Variants of a minibinder against a RelE/ParE family toxin

The starting design is a helical minibinder of 91 residues that lays its first two helices, and the loop between them, against a type II toxin-antitoxin system RelE/ParE family toxin from Chlorobiaceae. All structures and binding effects described here are computed, and none has been measured.

Target sequence: MNPGFQITPVENGLRGSLYAVQVSGQEKTEFDRFLESEEVRAASEYRALVTRLDDMVERLGFRKQFFKKEGSIRDSVEALHYGNGKLRLYCLRWSGVLLIVGYGGVKTTRTYQENPVLREAVAFLQEVDARVAARQKTGEIHIDPDTGLIGGDLVFSGED

Starting binder sequence: MKLPDIVFEFYMIFRKHVSVEHSKHKREGYRIGREFLEALKKSGKKNAKEHIEKHVKELKKVIKKLKKAGVNVKEIKKGLKKMYEKLMKKV

The two are predicted to dock like this:
């Protein structure tokens, strides 16, 4: 059973729109949980990764070179990373102007699948990706291709 | 703790307490932060006090605008004071 969620605005910048996934009933977004994780904050590249994200929103756009593909080639799931560090923030990079951030952690294993926390973070984003895409197809969600701003119904009930 | 880390700590507080509905002022604060960090990296300790005073002054202006717009700035003001004190101890 997958929980309900919403797509919550985080930042409207000059070069991109940033959203986060917020699980129903939670006060904090998944991005908030990531930023507040002790393991994440202890990573040496933590500040650089957060600063890079802010730069992307305001100046750079969500360029492919800042991400690694770690989900399926069939979905939009990518990992924001910095340098050769092991910190990963899993996101849906829908375009150079639209990023939906989820959760993440420090990838000490060879693959994210070997880490239950990271495996679950990616799997949840794969569901978010599919459900948001479905609402775009039906016209219940509209995405501005120039700004990345999302209009429409961003609240998703749990699946029965 | 290095000078950029002290500035970054403030911006994590700023980010937490300024919602997207105030995005114009939020972006202004982030621009000041980028300029501040670049100035500190470029100058090192030379002229660091001047950069601190300049950018804290600019951040106070942004906080005033946020307050006028209805934002609760209590935690942001506390964070700025803490940042200033930590930075001045290092210079």
């Amino acid at each position: 059973m997958n929980p309900g969620f919403q797509i919550t605005p985080v930042e409207n910048g000059l070069r991109g729109s940033l959203y986060a996934v917020q699980v129903s009933g939670q006060e904090k977004t998944e991005f908030d949980r990531f930023l507040e994780s002790e393991e994440v904050r202890a990573a040496s590249e933590y500040r650089a990764l957060v600063t890079r994200l802010d730069d992307m929103v305001e100046r750079l756009g969500f360029r492919k070179q800042f991400f690694k593909k770690e989900g399926s080639i069939r979905d939009s799931v990518e990992a924001l990373h910095y340098g050769n560090g092991k910190l990963r923030l899993y996101c849906l990079r829908w375009s150079g102007v639209l990023l939906i951030v989820g959760y993440g952690g420090v990838k000490t294993t060879r693959t994210y699948q070997e880490n239950p926390v990271l495996r679950e973070a990616v799997a949840f984003l794969q569901e978010v990706d599919a459900r948001v895409a479905a609402r775009q197809k039906t016209g219940e969600i509209h995405i501005d291709p120039d700004t990345g701003l999302i209009g429409g119904d961003l609240v998703f009930s749990g699946e029965d | 703790m290095k000078l950029p880390d002290i500035v970054f700590e403030f911006y994590m507080i700023f980010r937490k307490h300024v919602s997207v509905e105030h995005s114009k002022h939020k972006r202004e604060g982030y621009r000041i932060g980028r300029e501040f960090l670049e100035a500190l990296k470029k100058s090192g300790k030379k002229n660091a006090k001047e950069h601190i005073e300049k950018h804290v002054k600019e951040l106070k202006k942004v906080i005033k605008k946020l307050k006028k717009a209805g934002v609760n700035v209590k935690e942001i003001k506390k964070g700025l004071k803490k940042m200033y004190e930590k930075l001045m101890k290092k210079v």

The binder's first helix faces a helical surface of the toxin. Its Phe8 rests against target Tyr46, Arg47 and Val50, and its Met12 against target Leu35. Salt bridges flank this patch, from binder Asp5 to target Arg47 and from binder Arg15 to target Asp54. In the loop, binder Val20 lies along the target strand from Pro9 to Asn12. From the second helix, binder Lys26 hydrogen-bonds to the backbone of target Val10 and pairs with Glu11, while binder Arg27 hydrogen-bonds to the backbone of target Asn12. Every change below is in the binder, and each mutant is compared with the baseline, the best design up to that point.

The first mutant combines p.Ser23Thr and p.Arg27Leu, and the predicted effect on binding is strongly unfavorable. In the baseline, binder Ser23 only grazes target Asn12, while binder Arg27 adds to its backbone bond by lying against target Gly13, Leu14 and Glu58. The mutant cannot be placed reliably on the toxin, so there are no new contacts to read and neither change can be blamed alone. Both are dropped.

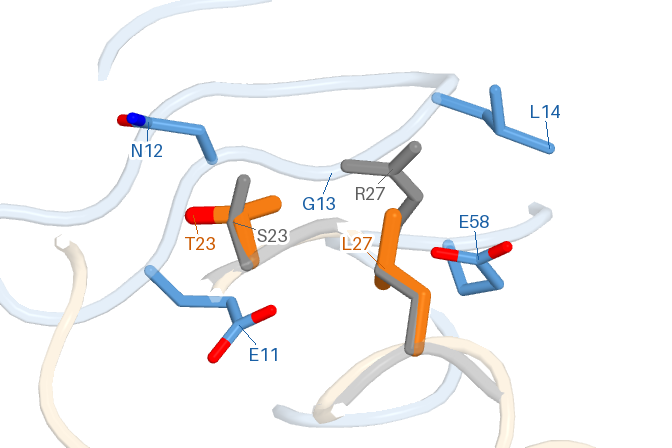
The p.Arg27Leu and p.Ser23Thr mutant is laid onto the baseline pose, with old side chains in gray, new ones in orange and target Glu11, Asn12, Gly13, Leu14 and Glu58 in blue. The close-ups each come from a single predicted structure, whose polar contacts are dashed; the text follows the consensus of the predictions, so the two can differ.

Here p.Asp5Trp is examined, and predicted binding is diminished by it. A bulky, neutral ring in the first helix replaces the carboxylate that pairs with target Arg47, and no dependable pose emerges. Losing that charge pair is a plausible cause, although the added bulk may also matter. The binder keeps Asp5.

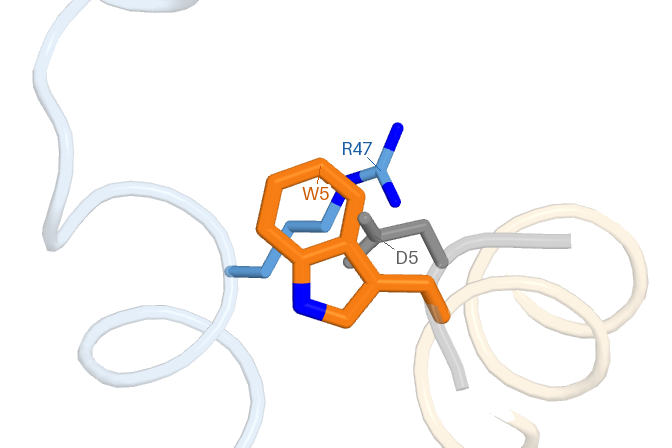
The p.Asp5Trp change is shown with target Arg47.

Assessed against the toxin, the p.Leu37Met mutant is predicted to bind more strongly than the baseline. Leu37, in the binder's second helix, has no lasting contact with the target, whereas the longer, flexible methionine reaches target Arg47 and Thr51. Binder Phe8 and Tyr11 also settle against that threonine, which suggests that the whole patch fits together more closely. Farther along, binder Ser23 gains a hydrogen bond to the backbone of target Asn12 as binder Val20 loses touch with that residue. Met37 joins the baseline.

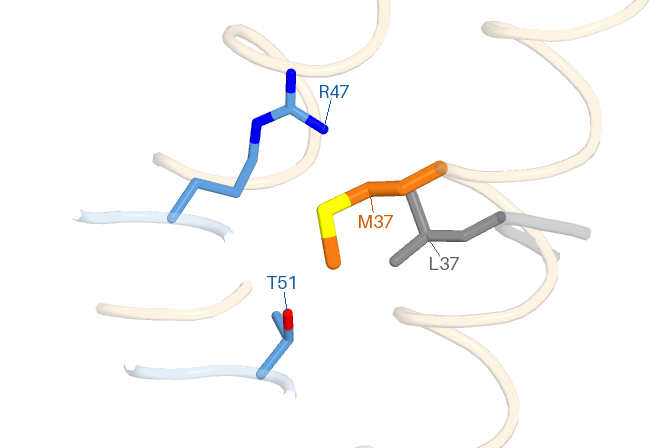
The p.Leu37Met change is shown with target Arg47 and Thr51.

In this binder, p.Lys82Glu does not appreciably alter predicted binding. The position is in the fourth helix, where neither side chain engages the toxin, which is probably why a charge reversal is tolerated. Binder Val20 regains its contact with target Asn12 to no evident benefit, and the change is not kept.

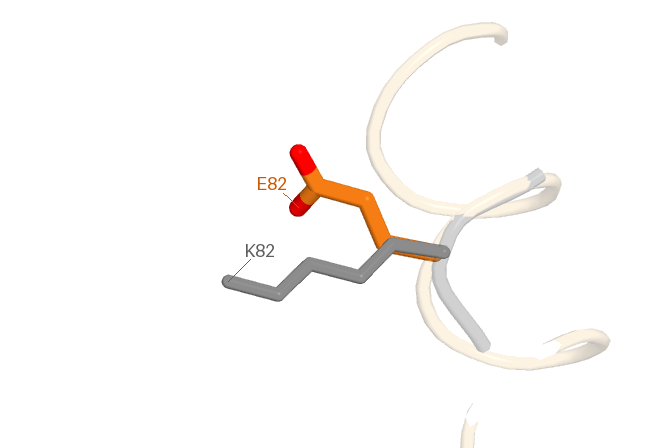
The p.Lys82Glu change is shown, with no target residue near enough to draw.

In the model, p.Tyr30Leu appears to leave the binder far better at binding the target. The tyrosine, in the second helix, lies against target Glu11 and Asp54, while the leucine only brushes Asp54. The gains come elsewhere: binder Met12 now meets target Val50, binder Arg27 meets target Glu11, and binder Arg34 meets target Asp54. My reading is that the aromatic ring props the surfaces apart, and a smaller side chain lets its neighbors close in. Leu30 is carried forward.

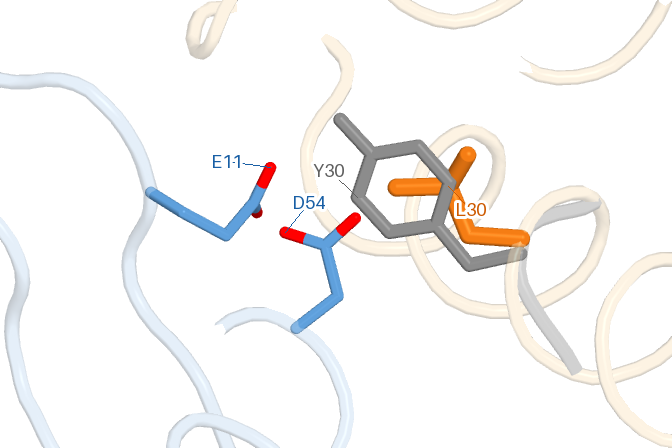
The p.Tyr30Leu change is shown with target Glu11 and Asp54.

With p.Phe8Arg and p.Lys26Tyr in place, predicted binding falls sharply. Binder Phe8 by now covers target Tyr46, Arg47, Val50 and Thr51, and binder Lys26 pairs with target Glu11. The mutant has no trustworthy pose. Putting a positive charge into a packing site beside target Arg47 could be costly, as could removing the salt bridge, but this pair of changes cannot separate the two effects. The baseline stands.

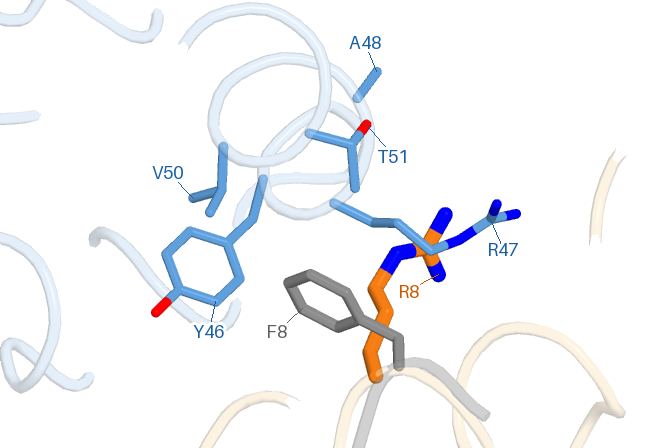
The p.Phe8Arg change is laid onto the baseline pose beside target Tyr46, Arg47, Ala48, Val50 and Thr51.

For p.Arg27Met together with p.Lys41Glu, both in the second helix, the predicted effect is favorable. Binder position 27 gives up its hydrogen bond to target Asn12, its contact with Gly13 and its salt bridge with Glu58. The methionine still lies against target Glu11 and Glu58, and adds the hydrophobic Val57. Binder Glu41 forms a salt bridge with target Arg47, where the lysine had no stable partner. Around target Glu11, binder Arg15 gains a salt bridge and binder Lys26 gains packing, while binder Ser23 trades its hydrogen bond there for packing against target Asn12. Either change could be responsible, and both enter the baseline.

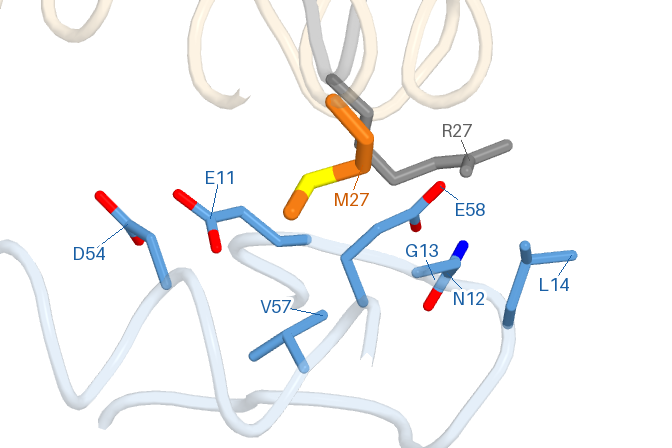
The p.Arg27Met change is shown among target residues including Glu11, Asn12, Val57 and Glu58.

Here p.Arg15Tyr and p.Met27Ala are examined together, and modelled binding is diminished. Binder Arg15 bridges target Glu11 and Asp54 while leaning on Phe31. The tyrosine keeps target Phe31 and adds Leu35, but cannot replace the charge pairs, and the alanine scarcely reaches target Glu58. Also lost are the links from binder Ser23 to the backbone of target Asn12, binder Lys26 to target Glu11, and binder Arg34 to target Asp54, although binder Val20 recovers target Asn12. Both changes may contribute, and neither is kept.

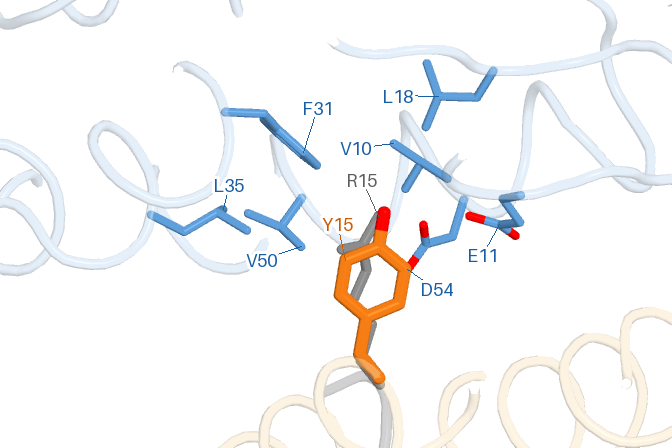
The p.Arg15Tyr change is shown among target residues including Glu11, Phe31, Leu35 and Asp54.

When p.Lys26Tyr is assessed alone, the mutant is expected to bind less strongly than the baseline. The lysine holds the target strand through the Val10 backbone and the Glu11 side chain, whereas the tyrosine finds no persistent contact. A flexible, positively charged donor seems to suit this site, and extra packing of binder Arg15 against target Asp54 does not compensate. The binder keeps Lys26.

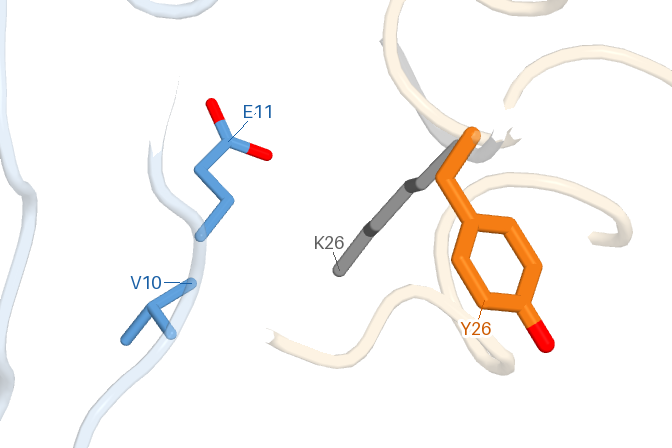
The p.Lys26Tyr change is shown with target Val10 and Glu11.

In this binder, p.Phe8Pro greatly reduces predicted binding. The ring that covers target Tyr46, Arg47, Val50 and Thr51 is gone, and the model settles on no convincing pose. Lost packing is the likely cause, perhaps compounded by proline's tendency to distort a helix. The change is discarded.

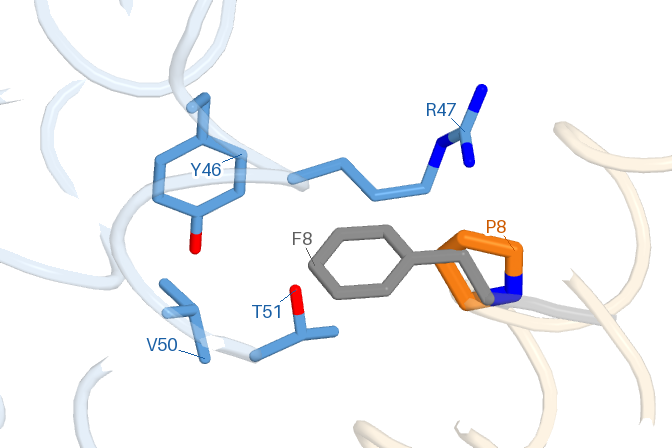
The p.Phe8Pro mutant is laid onto the baseline pose beside target Tyr46, Arg47, Val50 and Thr51.

In the model, p.Pro4Glu appears to leave the binder no better or worse at binding. The proline, early in the first helix, just grazes target Arg47, and the glutamate both rests against it and forms a salt bridge. That arginine already pairs with binder Asp5 and Glu41, so another acid may have little to add. The baseline is unchanged.

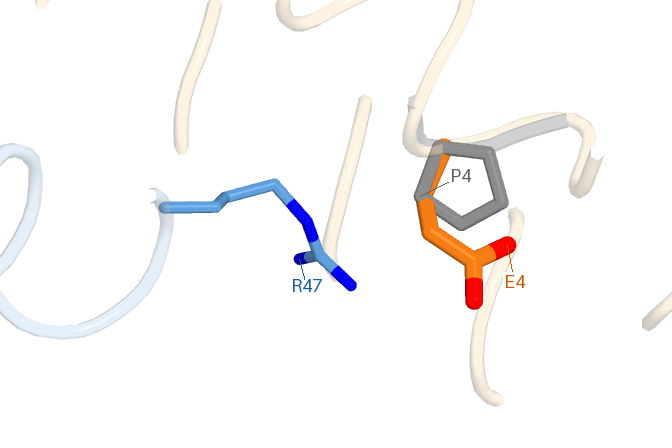
The p.Pro4Glu change is shown with target Arg47.

With p.Glu41Trp in place, predicted binding stays about level. The salt bridge to target Arg47 disappears, and the tryptophan makes no lasting contact in its place. The bridge therefore looks dispensable, perhaps because binder Asp5 serves the same arginine. With nothing gained, the binder retains Glu41.

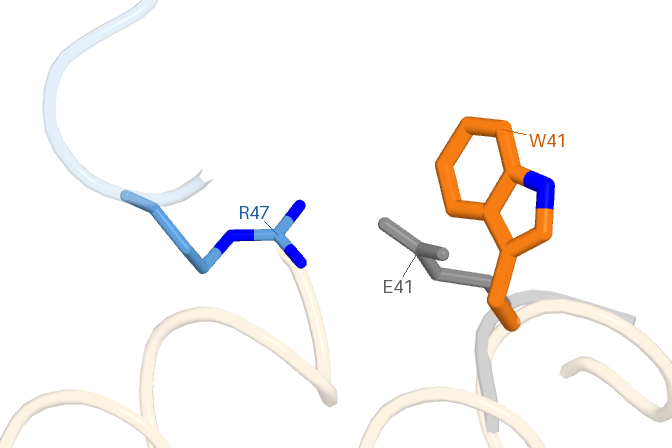
The p.Glu41Trp change is shown with target Arg47.

For p.Glu41Arg, the prediction is essentially no effect. Again the bridge to target Arg47 goes and the new side chain finds no partner, while binder Asp5 gains packing on that target residue and binder Met37 loses it. Such tolerance hints that the earlier paired gain owes more to p.Arg27Met, although that change has not been made alone. The baseline stays as it is.

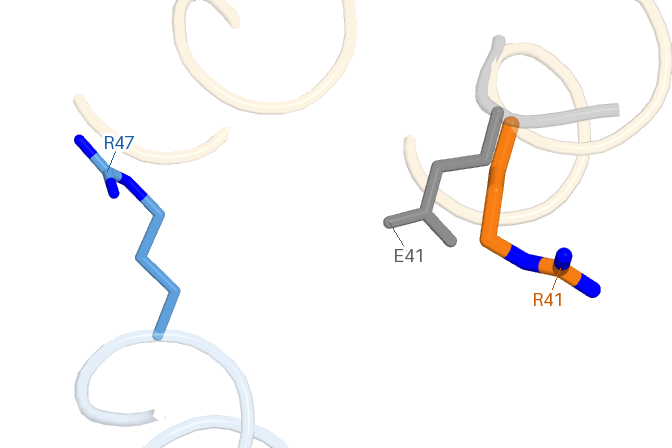
The p.Glu41Arg change is shown with target Arg47.

Here p.Arg15Ser is examined, and predicted binding is severely diminished. Serine is neutral and too short to span target Glu11 and Asp54 or to cover Phe31 as the arginine does, and the mutant has no reliable pose. The result suggests that this position in the first helix needs both reach and positive charge. Binder Arg15 remains.

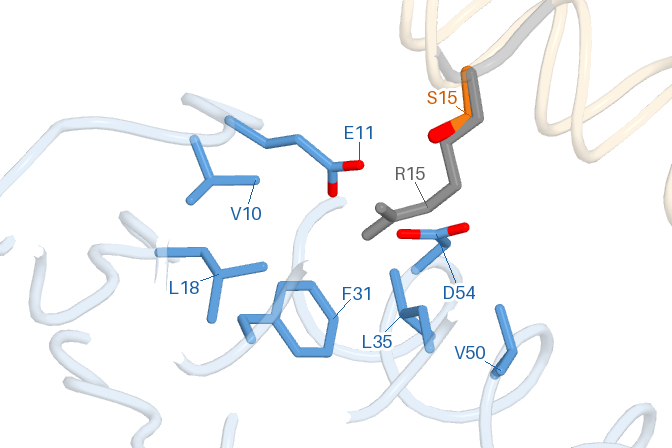
The p.Arg15Ser mutant is laid onto the baseline pose near target residues including Glu11, Phe31 and Asp54.

Assessed against the toxin, the p.Phe8Glu mutant is predicted to bind far less strongly than the baseline. The binder adopts a different pose, in which the glutamate has no stable contact with the target. Even with target Arg47 available as a partner, an acid apparently cannot stand in for a ring packed against target Tyr46, Val50 and their neighbors. The binder keeps Phe8.

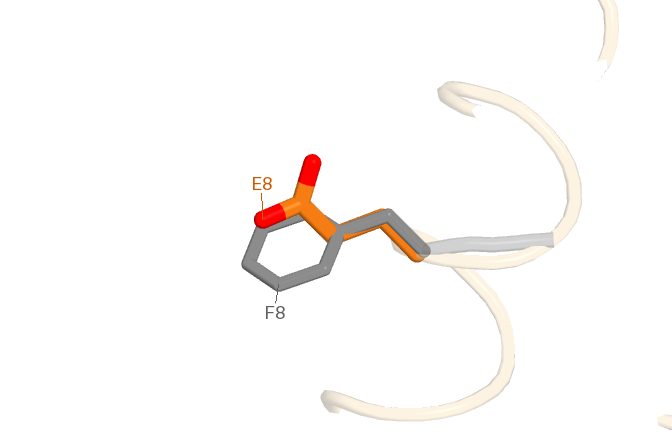
The p.Phe8Glu change is shown with the baseline binder laid onto the mutant's pose and no target residue near enough to draw.

In this binder, p.Met27His reduces predicted binding. The histidine keeps target Glu11 and Glu58, adds Asn12 and Gly13, and hydrogen-bonds to the Asn12 backbone much as the original arginine does. It loses target Val57, however, so nonpolar packing there may be worth more than the polar bond. Met27 stays in the binder.

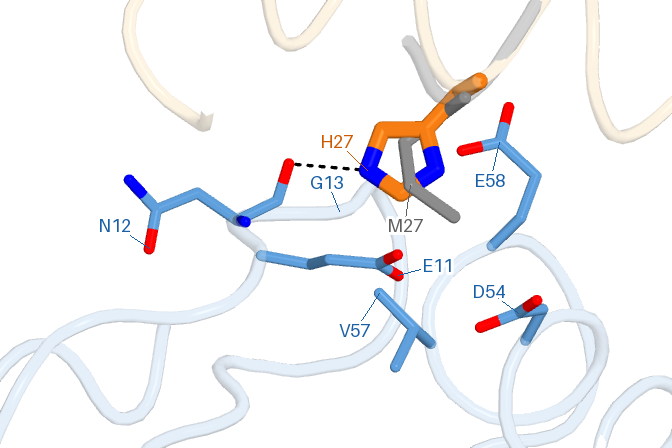
The p.Met27His change is shown with target Glu11, Asn12, Gly13, Asp54, Val57 and Glu58.

The best design of the series carries p.Arg27Met, p.Tyr30Leu, p.Leu37Met and p.Lys41Glu. It is predicted to bind far better than the starting design, and its interface is modelled with confidence.

Final binder sequence: MKLPDIVFEFYMIFRKHVSVEHSKHKMEGLRIGREFMEALEKSGKKNAKEHIEKHVKELKKVIKKLKKAGVNVKEIKKGLKKMYEKLMKKV

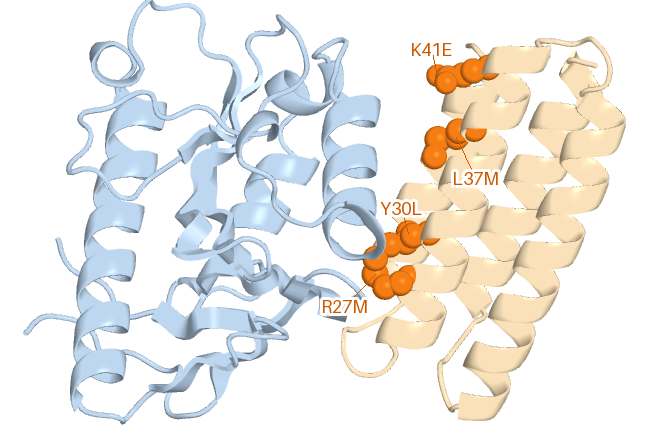
The whole final complex is shown with the target in pale blue, the binder in pale orange and the side chains that differ from the start as orange spheres.

Against this toxin, the predictions favor a binder anchored through its first helix. That means a large hydrophobic ring at binder position 8 for the patch around target Tyr46 and Val50, a long cation at 15 to join target Glu11 and Asp54, and probably an acid at 5 for target Arg47. On the binder's second helix they favor lysine at 26 for the target strand, and flexible nonpolar side chains at 27 and 37, where methionines reach target Val57 and Thr51 respectively. At binder position 30, leucine is much preferred to the bulkier tyrosine.

The predictions argue against charge or proline at binder position 8, a short neutral residue at 15, tryptophan at 5, tyrosine at 26 and histidine at 27. Binder positions 4, 41 and 82 tolerate the changes tried, and further salt bridges to target Arg47 are expected to add little.